# Mutating a minibinder against Cse2/CasB

The target is the type I-E CRISPR-associated protein Cse2/CasB from Pseudomonadota.

Target sequence: MLDATEPLAATTTPLHTPRSPYPALAAYIENASLGERAALARMSPDQPLRSHAMAALSRALLSAHVEIEHLTLSAWQRWALIAHGMALAGHDGKGRLGEQLARAEVAESRVNKLLTARADAFTQLLPRVLRLLVSKGVRPNWLELGPLVLQENSSNSAAITRAEHIRLGIAGAYFAQQSRDKK

Starting binder sequence: SSDELEEEIIKDAIEYMALKFKILLSNPGSKEFEEKLKKDLEDFSEFMEKNGKEEVMKRFLKKFLS

Co-folded model of the target and the binder:
Amino acid sequence: MLDATEPLAATTTPLHTPRSPYPALAAYIENASLGERAALARMSPDQPLRSHAMAALSRALLSAHVEIEHLTLSAWQRWALIAHGMALAGHDGKGRLGEQLARAEVAESRVNKLLTARADAFTQLLPRVLRLLVSKGVRPNWLELGPLVLQENSSNSAAITRAEHIRLGIAGAYFAQQSRDKK
Amino acid sequence: SSDELEEEIIKDAIEYMALKFKILLSNPGSKEFEEKLKKDLEDFSEFMEKNGKEEVMKRFLKKFLS
């Protein structure tokens, strides 16, 4: 959950500080210079990481105590997507993501597509869903969304299970909130 | 090069701010979004002063209005 890389000689998470990186990452990005926030917000899964954006991403990840020396290219792309989403939409760790989607009036069909999309489909769809949240002034919970981004297309059996649990939690909260919002 | 990097930074900032304003115009009633935009506007004003206020403003308006 805290580590996007394949486990080998390199668990990148300090053994004695098992804190989630997402609140610290979001706080760094929110307080970063306009240039850094803009560079992160302009990152795209369709484009290679530019040196300026890579520098901003590296500083942000280091500030959140994410070990970056052994990240694979895939892990860099996944963290880039997380940082991009935080720069675009912010972070609200106190709400459930499914409730946030419902309050932003994201259509059920879009939520279903987001939860069933994998790999490129997921990475293309997520920024579009985040823009819907931004347009309604709703911030997503990256404590749920961050691990999903890192694990949604993993071949590791534990990661597959964690991603499934996250998806079920998002769906459950979304439909429960829709039920509460109905008259 | 340094000039190329500076240009990319300016371009990123202009596009970021243009996106934020377009979102505001699409959903003007969101107080939380307006508060975040106010902070972004303050940062952009400082950015423009450091990078050539008239030129950055002209490029922003061109991007925003296109």

All structures and outcomes here come from computed models evaluated at the interface, and none is measured.

## The edges of the interface

Round 1 makes S30L in the binder's loop and E32Q in helix 2, and predicted binding is essentially unchanged. Neither original residue has a consistent partner. L30 only grazes target K136 and G137, probably burying little surface, and Q32 stays unengaged. The starting design remains the current lead.

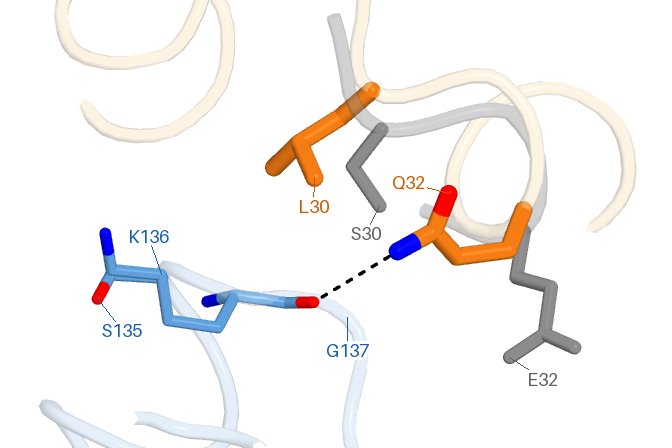
E32Q and S30L near target S135, K136 and G137, with old side chains gray, new ones orange and target residues blue. The close-ups each come from a single predicted structure, whose polar contacts are dashed; the text follows the consensus of the predictions, so the two can differ.

Round 2 pairs L5I in helix 1 with F47Q in helix 2. Predicted binding is weaker, and the pair is dropped. Binder L5 rests against target H52 and binder F47 against target L34, but neither replacement keeps its contact. Isoleucine branches closer to the backbone and glutamine is polar, so either could spoil the fit.

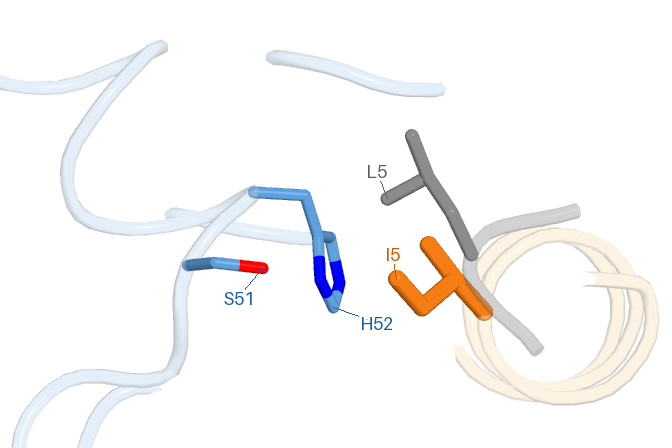
L5I beside target S51 and H52.

## Around target L34, R42 and R50

Round 3 combines K11Q and Y16G in helix 1 with F44I in helix 2, a set strongly disfavored by the calculation. In the current lead, Y16 covers target L34, A38 and A41, and binder F44 also meets target L34. The variant cannot be placed reliably. Losing both rings plausibly outweighs any relief from removing the binder's K11 charge near target R42.

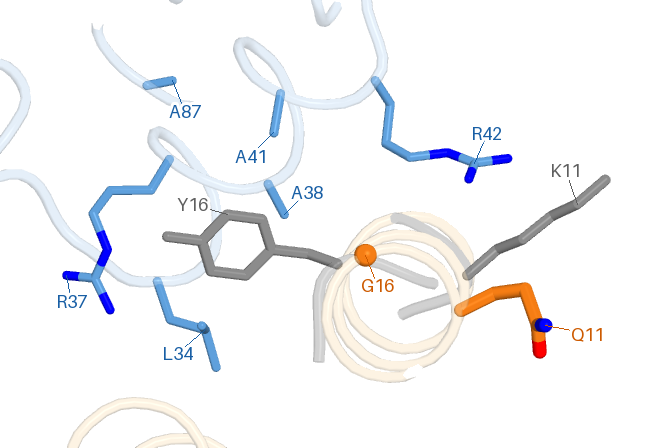
Y16G and K11Q with target L34, A38, A41 and R42.

Round 4 tries A13F in helix 1 and D40S in helix 2, and predicted affinity decreases sharply. Binder A13 sits against target L34, where a phenyl ring may not fit, and serine cannot replace the salt bridge from binder D40 to target R37. No dependable complex emerges to distinguish these explanations.

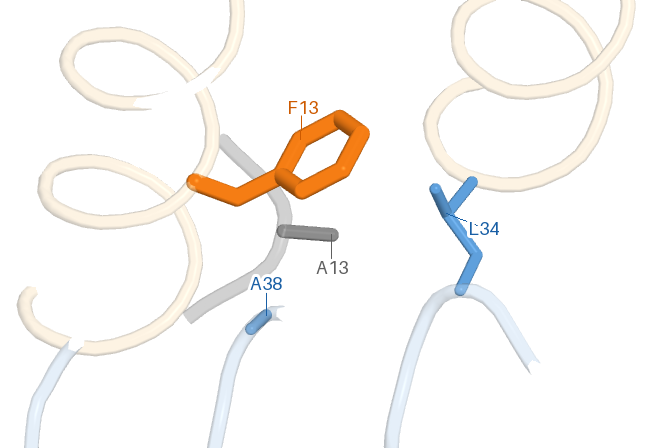
A13F next to target L34 and A38.

With E8Y in helix 1 and F44R in round 5, predicted binding is greatly reduced. The mutations remove the acid that pairs with target R50 and put a charge where a ring lay against target L34. Arginine seems a poor partner for that leucine, though the variant's placement is uncertain.

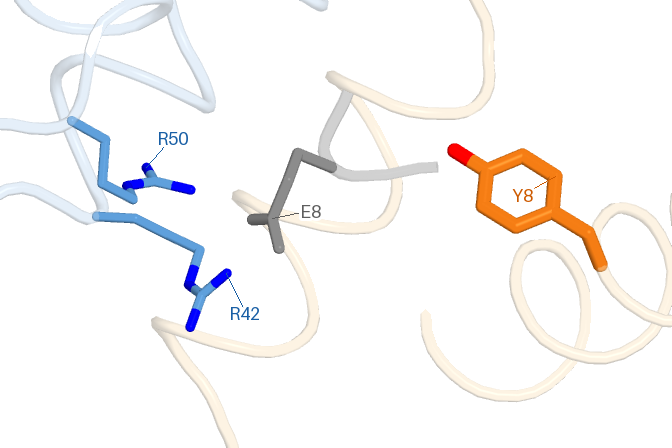
E8Y near target R42 and R50, with the variant laid onto the earlier design's pose.

Round 6 introduces E8K and E32M, which together are predicted to be damaging. Binder E32 has no regular contact to lose, whereas K8 reverses the charge facing target R50. Repulsion is a reasonable guess, but the model settles on no trustworthy arrangement. The starting design is still the current lead.

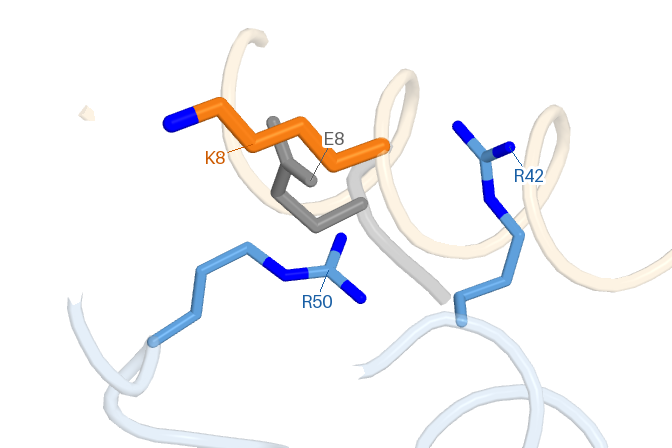
E8K with target R42 and R50.

## Along helix 1, from target H52 to R131

Round 7 makes I9Y and S26E, both in helix 1. Predicted binding is stronger, and this becomes the current lead. Where binder I9 touches only target H52, the larger Y9 also spreads over target G35, E36 and A39, and hydrogen bonds to target R59. Binder E26 gives an idle position a salt bridge to target R131. Both may contribute, offsetting the lost bridge from binder E15 to target R42.

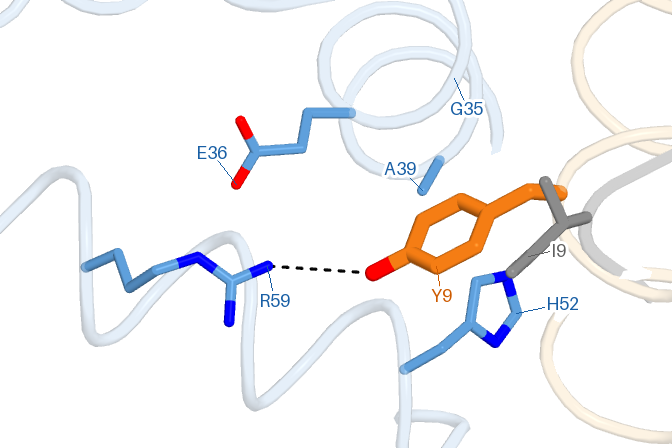
I9Y among target G35, E36, A39, H52 and R59.

Round 8 tests M17L with E26A, and predicted binding is much weaker. Binder L17 still meets target L34, but A26 cannot pair with target R131. The binder shifts, taking its L5 off target H52 and its Y9 off target A39 and H52. Either the branched leucine or the missing charge could cause the movement, and neither is kept.

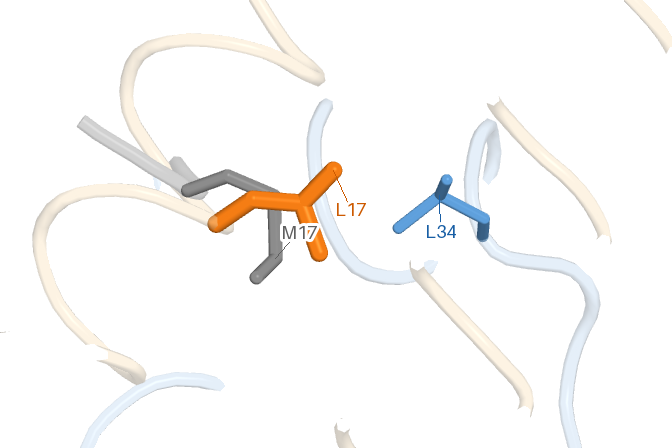
M17L against target L34.

In round 9, Y9E and L19Y are disfavored by the calculation. Binder Y19 turns a marginal contact with target L88 into packing and a backbone hydrogen bond. Binder E9, however, gives up the tyrosine's whole network and merely brushes target H52. That loss appears to outweigh the gain, so the current lead stands.

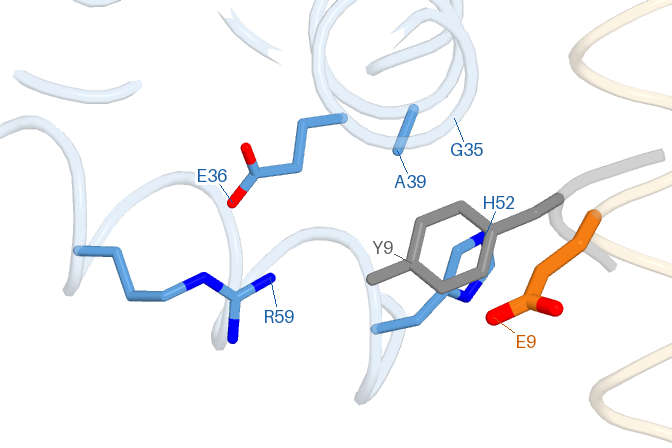
Y9E with target G35, E36, A39, H52 and R59.

Round 10 brings L5M, L19E and E32A. Predicted affinity increases, and all three are carried forward. Binder M5 and A32 keep their predecessors' contacts with target H52 and G137, respectively, while binder E19 finds no stable partner and binder E8 loses its bridge to target R50. These contacts do not explain the gain.

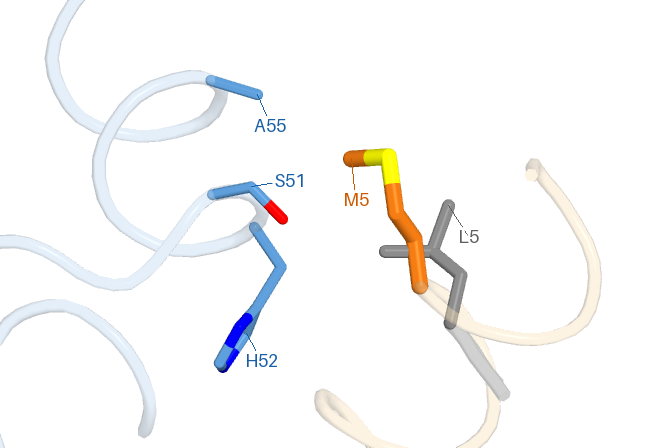
L5M beside target S51, H52 and A55.

Round 11 makes E15D in helix 1 and N27Q in the loop; predicted binding is reduced, and both are discarded. Binder D15 stays against target R42 and even adds a salt bridge to it. Meanwhile binder Q27 loses a faint touch on target S135, and binder F33 leaves target V134. The lost packing may matter more than the added charge pair.

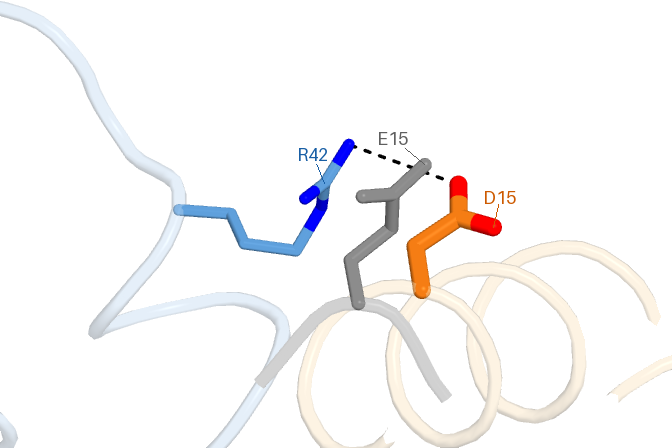
E15D next to target R42.

## Target R37, R42 and the V134 patch

Round 12 enlarges two helix 2 residues with D40E and F44W, and the pair is predicted to be damaging. Binder E40 keeps the charge but loses the salt bridge to target R37, suggesting that side-chain length matters here. Binder W44 lies against target L34 as phenylalanine does, with no new partner for its extra bulk. Neither mutation is retained.

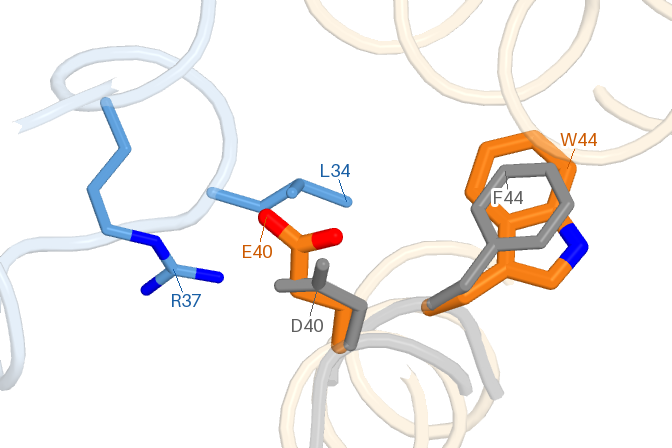
F44W and D40E with target L34 and R37.

Round 13 combines D12F, S30T and F33S, and predicted affinity decreases steeply. In the current lead, D12 on helix 1 nestles against target A38 and A39, bridges target R42 and R50, and hydrogen bonds to target H52. Phenylalanine cannot supply those polar bonds, and F33S removes the ring resting on target V134. With no credible placement for the variant, the cost cannot be apportioned, and the set is dropped.

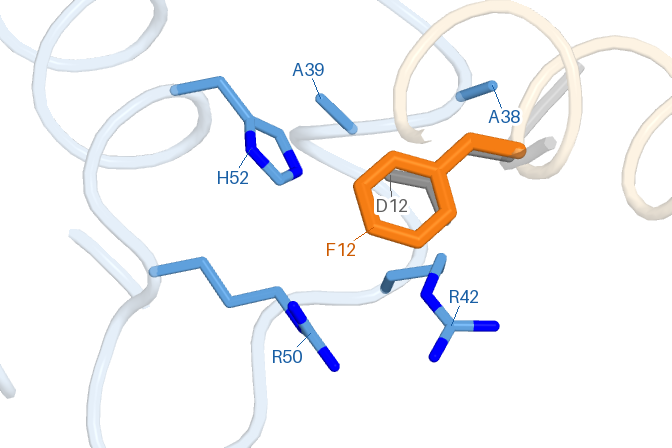
D12F among target A38, A39, R42, R50 and H52.

Round 14 makes I23D in helix 1 and F33L in helix 2. Predicted binding is improved, giving a new current lead. Binder D23 lets go of target S135, while binder L33 covers both target V134 and S135. Helix 2 also gains packing from its K36, D43 and F47 onto target V134, L34 and S33, respectively. The smaller leucine may let this helix settle closer, although its effect is not isolated from I23D.

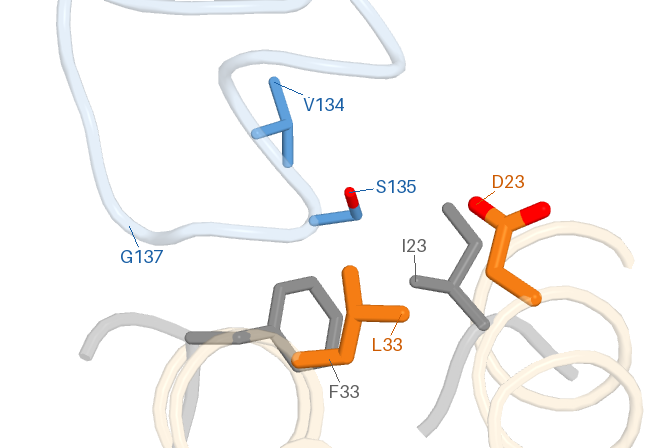
F33L and I23D near target V134, S135 and G137.

Round 15 tries L33I, K36A and D43E, all in helix 2, and predicted binding is weaker. Neither I33 nor A36 of the binder reaches target V134. Binder E43 keeps the bridge to target R37 but no longer lies against target L34. Thinner packing is the likely cost, despite a new bridge from binder E19 to target R42. The current lead is unchanged.

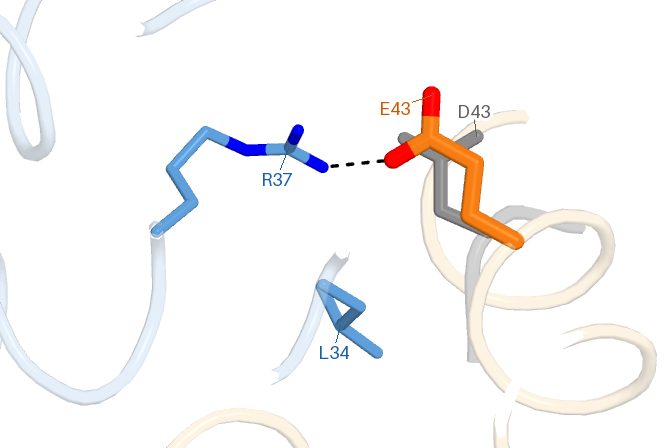
D43E with target L34 and R37.

Round 16 makes D12N and Y16F, which the calculation strongly disfavors. Binder N12 hydrogen bonds to target R42 and H52, but lacks aspartate's salt bridges to target R42 and R50. Binder F16 keeps the ring's packing and adds target R42, while helix 2 loses several contacts. New salt bridges from binder E8, E15 and E19 do not compensate. This points to a need for charge precisely at position 12, though the missing tyrosine hydroxyl may also count.

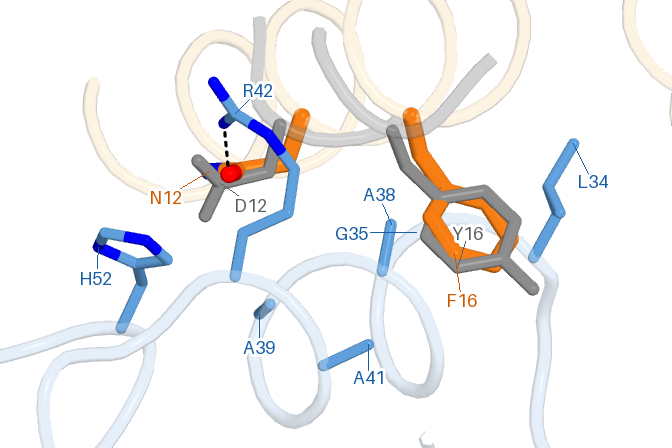
D12N and Y16F with target L34, A38, A39, A41, R42 and H52.

## The whole interface

The best design comes from round 14 and carries L5M, I9Y, L19E, I23D, S26E, E32A and F33L. Its predicted binding is far stronger than that of the start, and its interface is modelled with confidence.

Final binder sequence: SSDEMEEEYIKDAIEYMAEKFKDLLENPGSKALEEKLKKDLEDFSEFMEKNGKEEVMKRFLKKFLS

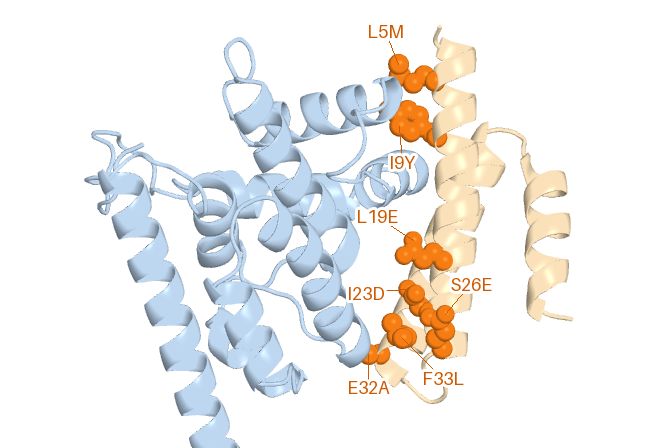
The final complex, with the target pale blue, the binder pale orange and side chains that differ from the start as orange spheres.

On binder helix 1, the predictions favor aspartate at position 12, between target R42, R50 and H52, and tyrosine at 9, which combines broad packing with a hydrogen bond to target R59. Methionine or leucine at binder position 5 covers target H52. Target L34 is best enclosed by hydrophobic binder residues: a small A13, a flexible M17 and the rings of Y16, F44 and F47.

On helix 2, the favored design offers short acids at 40 and 43 to target R37, and rests its L33 and K36 on target V134. Binder E26 also accompanies better predictions, although its bridge to target R131 is not among the final contacts.

Because mutations are always tested in groups, these preferences are inferences. The predictions argue against neutralizing binder D12, crowding position 13, stripping rings from around target L34, or placing positive charge near the target's arginines. They also disfavor variants that gain salt bridges to target R42 while losing packing on target V134.